# Mutating a minibinder against a YncE family protein

The target was a YncE family protein from Erythrobacteraceae, possibly a single domain of it, and the binder was a 91-residue miniprotein.

Target sequence: MSPDGSQLWVSSNRDNVAYRLDPDTLEVRAEVPTGKVPIRLAMHPGGDYVVSSNYGSGDLTVIDTSTDTVERTIPVSGSSEVAQVTLVFSEDGTRLYAAETATDTIAEVDFASGEVLRRLPTGPGDDGLAVID

Starting binder: GELVAEIELEANEDDYIAVISPFEEGGNITFELERFDEDEPPSPFLDILGLMSDGNFVVNDAETAKKVLRRIAEIAKEEGLKVPKYLEFER

Here is the predicted structure of the unmutated complex.
């Protein structure tokens, strides 16, 4: 455990897990199961959650970093055909934005409830997440 | 996103194993790891970072990202790999 509060998380698409690594030694400190093909991770601004965007299952795995366990799973796209990839938190941590790259949309998710509030259109093939800040 | 740092790891003169380029996106620093897809016997280091991490890394700030890349460079050199590129950017 890193006493300075630094965190490092890496996902494995093959193993369907998120690893917590020690940022000083790169040793694996935790292995947390995710949905299928956890292609991207995002960290909540407070550092208390890490979320995987699961390309293969079209959902999000919410990991509590104080316990290194799955808190909940949030259904989003529901299908690998939607190509759910990039994920980002809003600055205040109340929203998650998940790119649905095959359908050219961004799913806006209320983090606390897990509700998909709306889908925002993007340009063709553009994940669009660079403009949400 | 803005590039925070970049490291390139190389097994020998003509081959590289990984390019790791942390980016700032939405207040997070994410990593993209590109692995040279080669039928080389992996080391434990490469299993953890190369073959097993075909997804992304995330860290909680830019200084942690730089600390992680510095450690990756140290381990890579201990494993006999070259680090032909290592850059840190302001911010």
């Amino acid at each position: 455990m890193s006493p300075d509060g630094s965190q490092l998380w890496v996902s494995s698409n093959r193993d369907n897990v998120a690893y917590r690594l020690d940022p000083d030694t790169l040793e694996v400190r935790a292995e947390v199961p995710t949905g299928k093909v956890p292609i991207r991770l995002a960290m909540h601004p407070g550092g208390d959650y890490v979320v995987s965007s699961n390309y293969g299952s079209g959902d999000l795995t919410v990991i509590d970093t104080s316990t290194d366990t799955v808190e909940r799973t949030i259904p989003v796209s529901g299908s690998s055909e939607v190509a759910q990839v990039t994920l980002v938190f809003s600055e205040d941590g109340t929203r998650l934005y998940a790119a649905e790259t095959a359908t050219d949309t961004i799913a806006e998710v209320d983090f606390a409830s897990g509700e998909v509030l709306r889908r925002l259109p993007t340009g063709p093939g553009d994940d669009g997440l660079a403009v949400i800040d | 996103g803005e590039l925070v740092a970049e490291i390139e790891l190389e097994a020998n003169e003509d081959d590289y194993i990984a390019v790791i380029s942390p980016f700032e996106e939405g207040g997070n620093i994410t990593f993209e790891l590109e692995r040279f897809d080669e039928d080389e016997p992996p080391s434990p280091f490469l299993d953890i970072l190369g073959l097993m991490s075909d997804g992304n890394f995330v860290v909680n700030d830019a200084e942690t990202a730089k600390k992680v890349l510095r450690r990756i460079a140290e381990i890579a050199k201990e494993e006999g790999l070259k680090v032909p590129k290592y850059l840190e950017f302001e911010r």

The target's site comprised strand residues L8–S12, Y19, L21, I39–M43 and V88, together with loop residues D4–Q7, N13, R14 and P23–L26. The binder's fourth strand paired with the target's backbone at W9 and S11, while its second helix lay against P23, D24 and L26.

All structures and binding effects described here were computed, not measured. Each step mutated the working design, the best binder up to that point.

## Step 1: V58->I

Carrying V58->I, the binder formed a stronger predicted interaction than the starting design. This fourth-strand position kept its backbone pairing with target W9 and its packing on L41 and M43, and now also reached A42. Isoleucine probably filled the nonpolar patch better while retaining the branched shape that suits strands. Although binder R71 lost a hydrogen bond and I72 a packing contact, the mutation entered the working design.

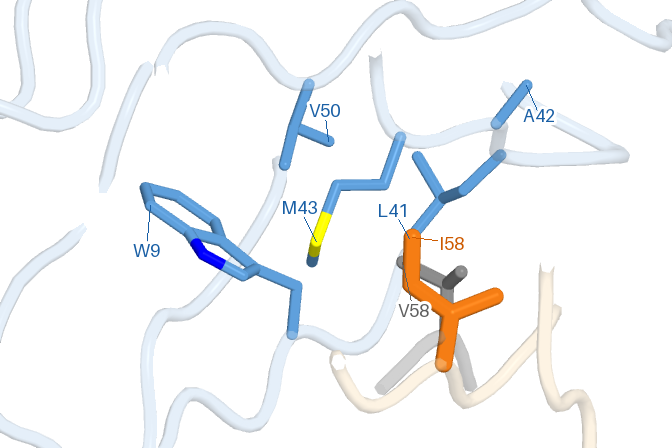
V58->I beside target W9, L41, A42 and M43, with the old side chain gray, the new one orange and target residues blue. The close-ups each come from a single predicted structure, whose polar contacts are dashed; the text goes by what most predictions agree on, which may be fewer bonds.

## Step 2: N28->Y and L51->E

Against the working design, N28->Y with L51->E likely lost on binding. In the third strand, tyrosine still packed on target M43 but gave up asparagine's backbone hydrogen bond there and its contact with A42. In the first helix, leucine had covered target V10 and Y19, whereas charged glutamate only grazed D15 and Y19. Either change could have been responsible, and neither was kept.

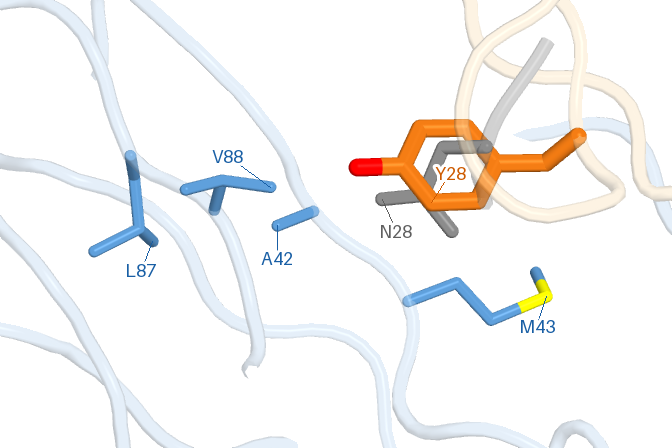
N28->Y near target A42, M43, L87 and V88.

## Step 3: N28->K

With N28->K applied, binding was presumably reduced. Lysine merely brushed target M43 and P45, suggesting that its long, flexible chain could not reproduce the short amide's hydrogen bond and close fit. Asparagine stayed.

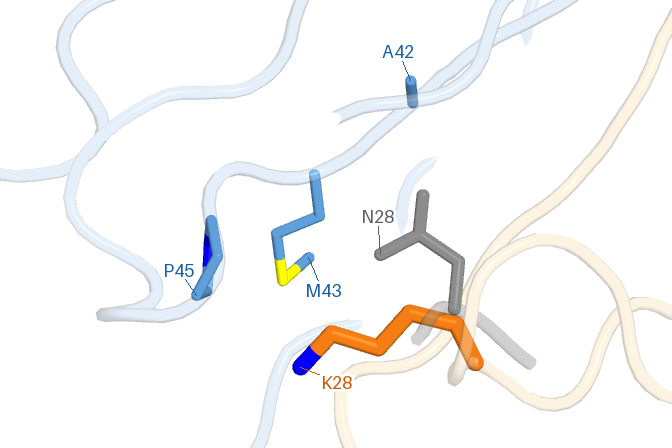
N28->K near target A42, M43 and P45.

## Step 4: K67->R and R71->N

The predicted consequence of K67->R and R71->N, both in the second helix, was weakened binding. Arginine retained the salt bridges to target D4 and D24 but lost lysine's packing on P23 and D24. N71 hydrogen-bonded to target P23 and D24 but no longer reached L26, and binder D54 loosened its hold on target N13 and R14. The new polar contacts apparently did not compensate, and the pair was dropped.

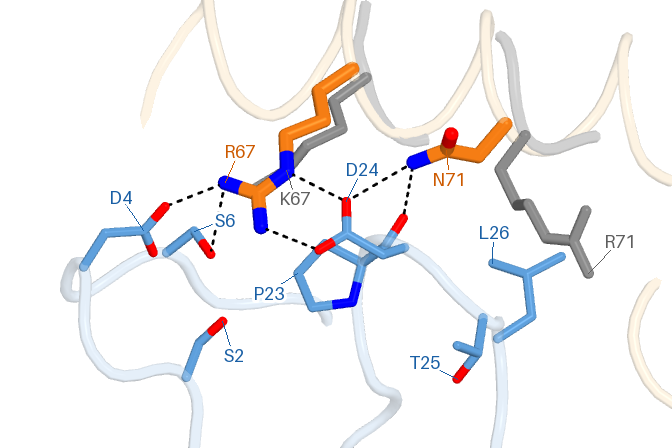
K67->R and R71->N with target D4, S6, P23, D24 and L26.

## Step 5: I48->L and K67->A

Carrying I48->L and K67->A, the binder formed a far weaker modelled interaction. Leucine in the first helix lost isoleucine's contact with target L26, while alanine lost all of lysine's contacts, including the salt bridges to target D4 and D24. Removing the charge was a plausible cause, although the mutations were not separated. Both were rejected.

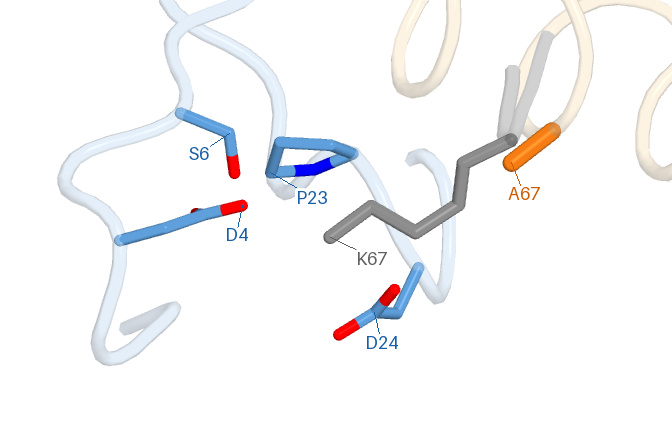
K67->A opposite target D4, S6, P23 and D24.

## Step 6: N28->D and D54->N

Against the working design, N28->D with D54->N likely lost by a wide margin, and no reliable bound arrangement emerged. D54, in the first helix, had hydrogen-bonded to target S12, N13 and R14. Neutralizing it may have disturbed that network, or D28 may have been unable to donate a hydrogen bond to the backbone of target M43. Neither was retained.

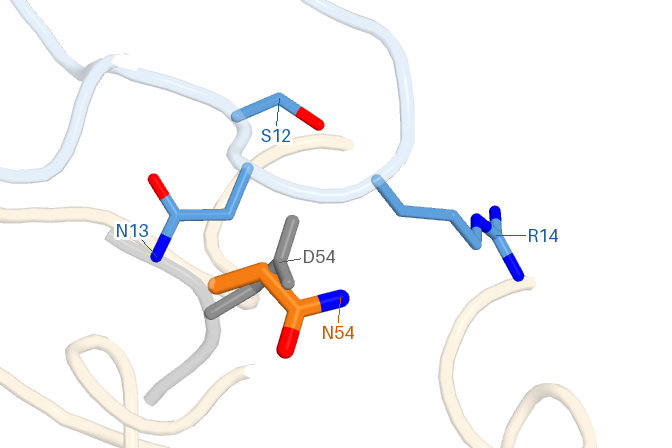
D54->N beside target S12, N13 and R14.

## Step 7: K67->E

With K67->E applied, binding was presumably much reduced. Glutamate made no lasting target contact and placed a negative charge where lysine had paired with target D4 and D24. This single mutation supported the inference that the acidic loops favored a positive partner, and lysine remained.

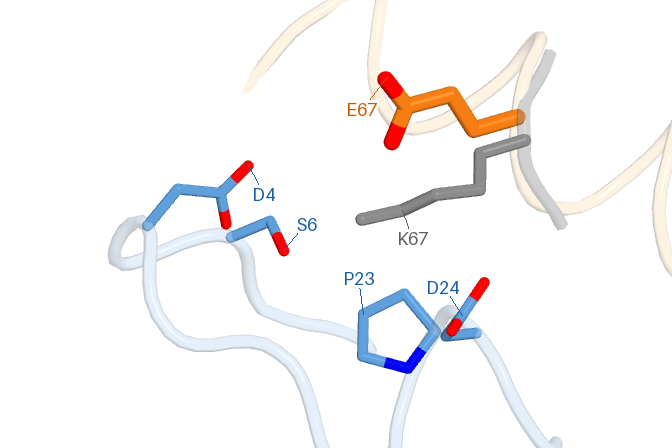
K67->E opposite target D4, S6, P23 and D24.

## Step 8: F57->M and V59->A

The predicted consequence of F57->M and V59->A was strengthened binding. In the fourth strand, methionine preserved phenylalanine's packing on target L8 and V10, while alanine gave up most of valine's contact with L8. Binder F31 now reached target L8, and binder N60 gained backbone pairing with target Q7. Slimmer side chains may have let the strand settle closer, though neither mutation could be credited alone. Both joined the working design.

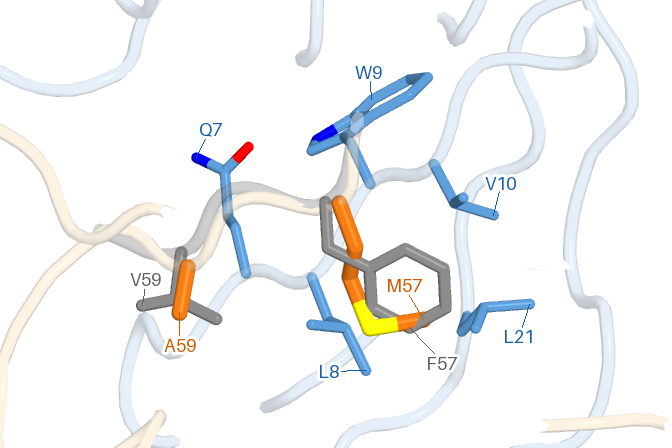
F57->M and V59->A against target Q7, L8, W9 and V10.

## Step 9: G26->D

Carrying G26->D, the binder roughly matched the working design in predicted binding. Aspartate in this loop packed on target V88, which glycine had scarcely reached. A charged group probably gained little from a nonpolar neighbor, and glycine was kept.

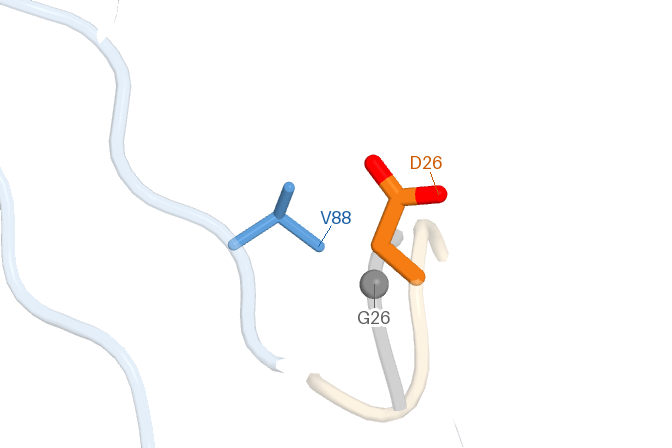
G26->D beside target V88.

## Step 10: N60->S

Against the working design, N60->S likely tied on binding. In the loop after the fourth strand, serine lost contact with target G5 and S6 but kept the hydrogen bonds to Q7 and the packing on Q7 and M43. A small polar residue seemed sufficient, but without a gain N60 stayed.

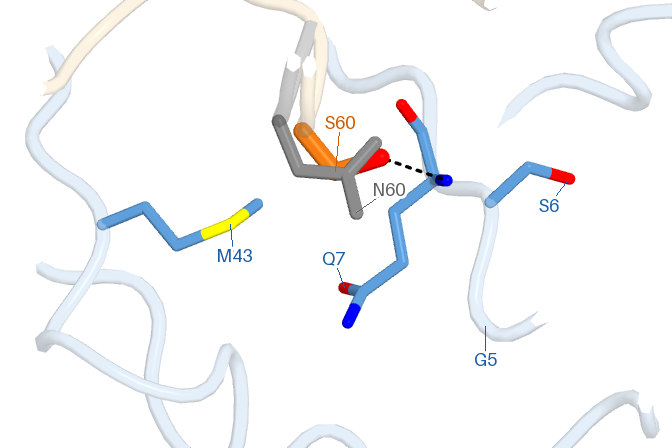
N60->S with target G5, S6, Q7 and M43.

## Step 11: A59->H

With A59->H applied, binding was presumably far weaker, and the binder could not be placed with confidence. Alanine had only skimmed target Q7 and L8, but light contact need not mean spare room. The imidazole ring probably crowded the paired strands, and it was rejected.

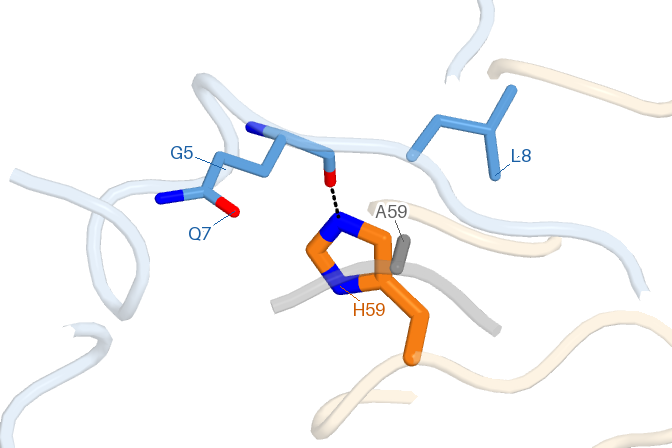
A59->H near target G5, Q7 and L8.

## Step 12: K67->R and I75->M

The predicted consequence of K67->R and I75->M was essentially preserved binding. Arginine again kept the salt bridges to target D4 and D24 without lysine's packing. Farther along the helix, methionine, like isoleucine, only grazed target L26. The tie suggested that either positive residue could serve at position 67, and hinted that R71->N had contributed to the loss in step 4. The working design was unchanged.

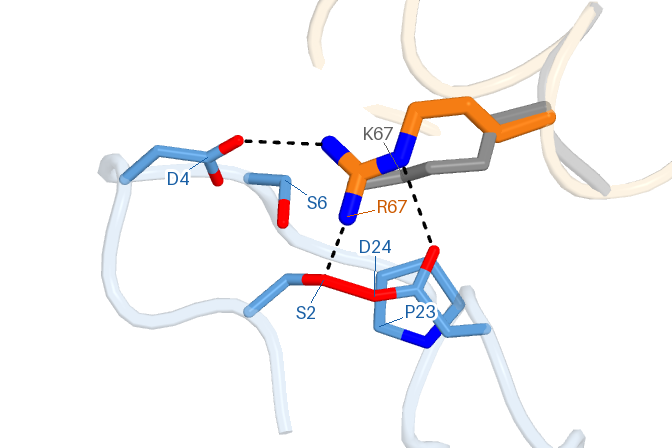
K67->R with target D4, S6, P23 and D24.

## Step 13: T64->Y

Carrying T64->Y, the binder formed a much weaker predicted interaction. Threonine in the second helix had fitted against target S6 and P23, whereas tyrosine kept only S6. Nearby binder K67 also lost its salt bridge to target D4 and its packing on P23 and D24, suggesting that the bulky ring displaced the helix. Threonine stayed.

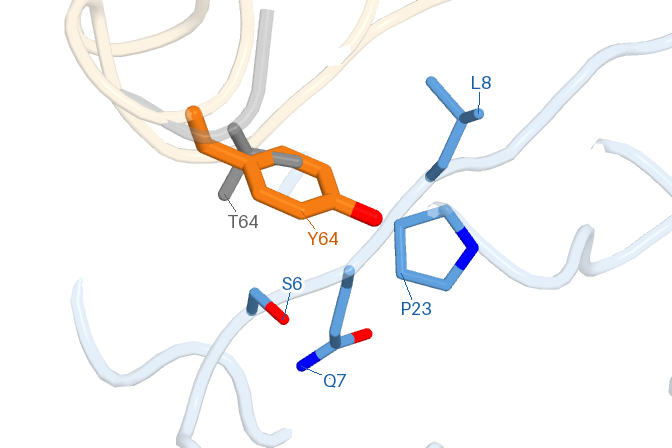
T64->Y among target S6, Q7, L8 and P23.

## Step 14: A59->Q and T64->I

Against the working design, A59->Q with T64->I likely lost heavily, yielding no dependable model of the complex. Both mutations added bulk, facing target Q7 and L8 at position 59 and target S6 and P23 at position 64. Crowding was plausible but could not be assigned to either, and both were discarded.

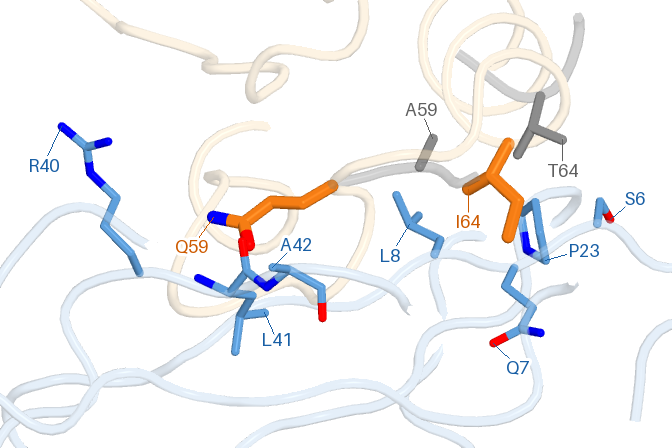
A59->Q and T64->I laid onto the earlier design's pose, with target S6, Q7, L8 and P23.

## Step 15: F31->M and A59->L

With F31->M and A59->L applied, binding was presumably sharply reduced. Leucine packed on target L8, but methionine in the third strand lost phenylalanine's contact with it. Binder N60 also lost its backbone pairing with target Q7, and binder L51 and V68 left target V10 and L26, respectively. One local gain apparently came with a poorer overall fit, and the pair was dropped.

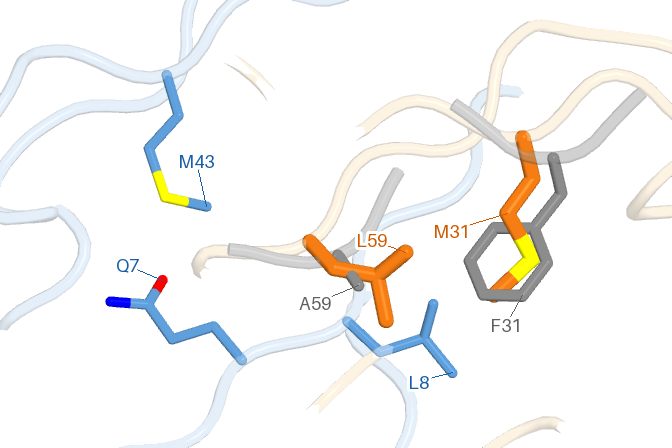
F31->M and A59->L near target Q7, L8 and M43.

## Step 16: M57->Q and N60->R

The predicted consequence of M57->Q and N60->R was greatly weakened binding, with no trustworthy placement of the binder. Glutamine brought a polar amide to the position covering target L8 and V10, while arginine replaced a compact residue beside target Q7 and M43. Either mismatch might have sufficed, and neither mutation was kept.

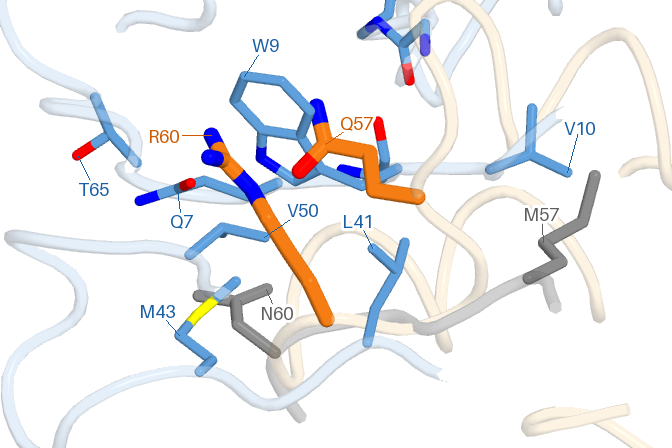
M57->Q and N60->R laid onto the earlier design's pose, with target Q7, L8, V10 and M43.

## Step 17: D54->F and A59->I

Carrying D54->F and A59->I, the binder formed a far weaker modelled interaction. Phenylalanine packed on target R14 and kept a hydrogen bond from its backbone to N13, but lost the rest of aspartate's network. Isoleucine packed on target L8, while binder F31 and L51 lost their contacts with target L8 and V10. Lost hydrogen bonds and crowding may both have mattered, and the pair was rejected.

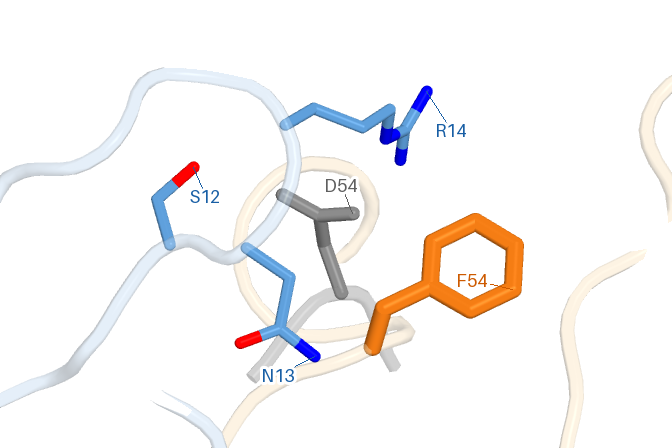
D54->F beside target S12, N13 and R14.

## Step 18: R71->Q

Against the working design, R71->Q likely tied on binding. Glutamine kept the packing on target D24 and L26 and added a hydrogen bond to the D24 backbone. Since the shorter asparagine had missed L26, reach seemed more important here than charge. R71 was retained.

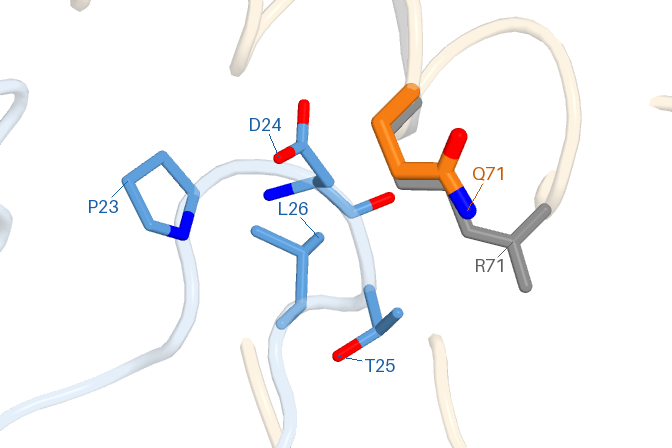
R71->Q with target P23, D24, T25 and L26.

## The resulting design

The best design overall carried V58->I, F57->M and V59->A. It was predicted to bind far better than the starting binder, with a confidently modelled interface.

Final binder: GELVAEIELEANEDDYIAVISPFEEGGNITFELERFDEDEPPSPFLDILGLMSDGNMIANDAETAKKVLRRIAEIAKEEGLKVPKYLEFER

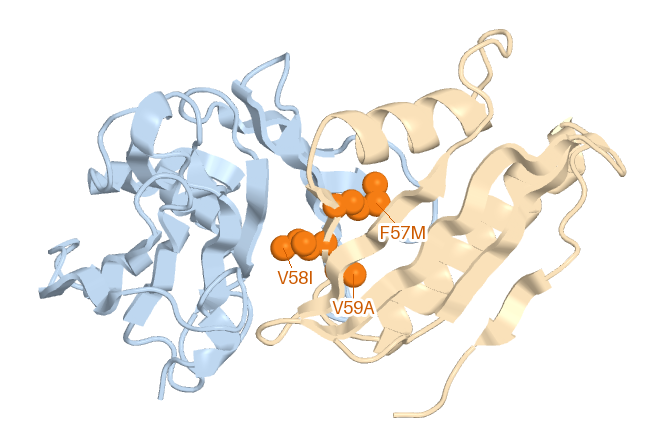
The final complex, with the target pale blue, the binder pale orange and side chains that differ from the start as orange spheres.

## What this target wants from a binder

The predictions favored a binder strand, N56 through N60, paired with the backbone of target S11, W9 and Q7. Along it, they favored methionine at 57 against target L8 and V10, isoleucine at 58 against target L41 and A42, alanine at 59, and a small polar residue at 60. Binder F31, I48, L51 and V68 supplied further nonpolar cover for target L8, V10, Y19 and L26.

Around this core, the models favored lysine or arginine at 67 for target D4 and D24, compact threonine at 64, and arginine or glutamine at 71 to reach target L26. Binder D54 hydrogen-bonded to target S12–R14, though it was never mutated alone. Asparagine fared best at 28, even though it was not among the final model's contacts.

The clearest changes to avoid, each predicted to be very costly by itself, were histidine at 59, tyrosine at 64 and a negative charge at 67. Paired mutations also cautioned against other residues larger than alanine at 59, and against polar replacements at 51 and 57.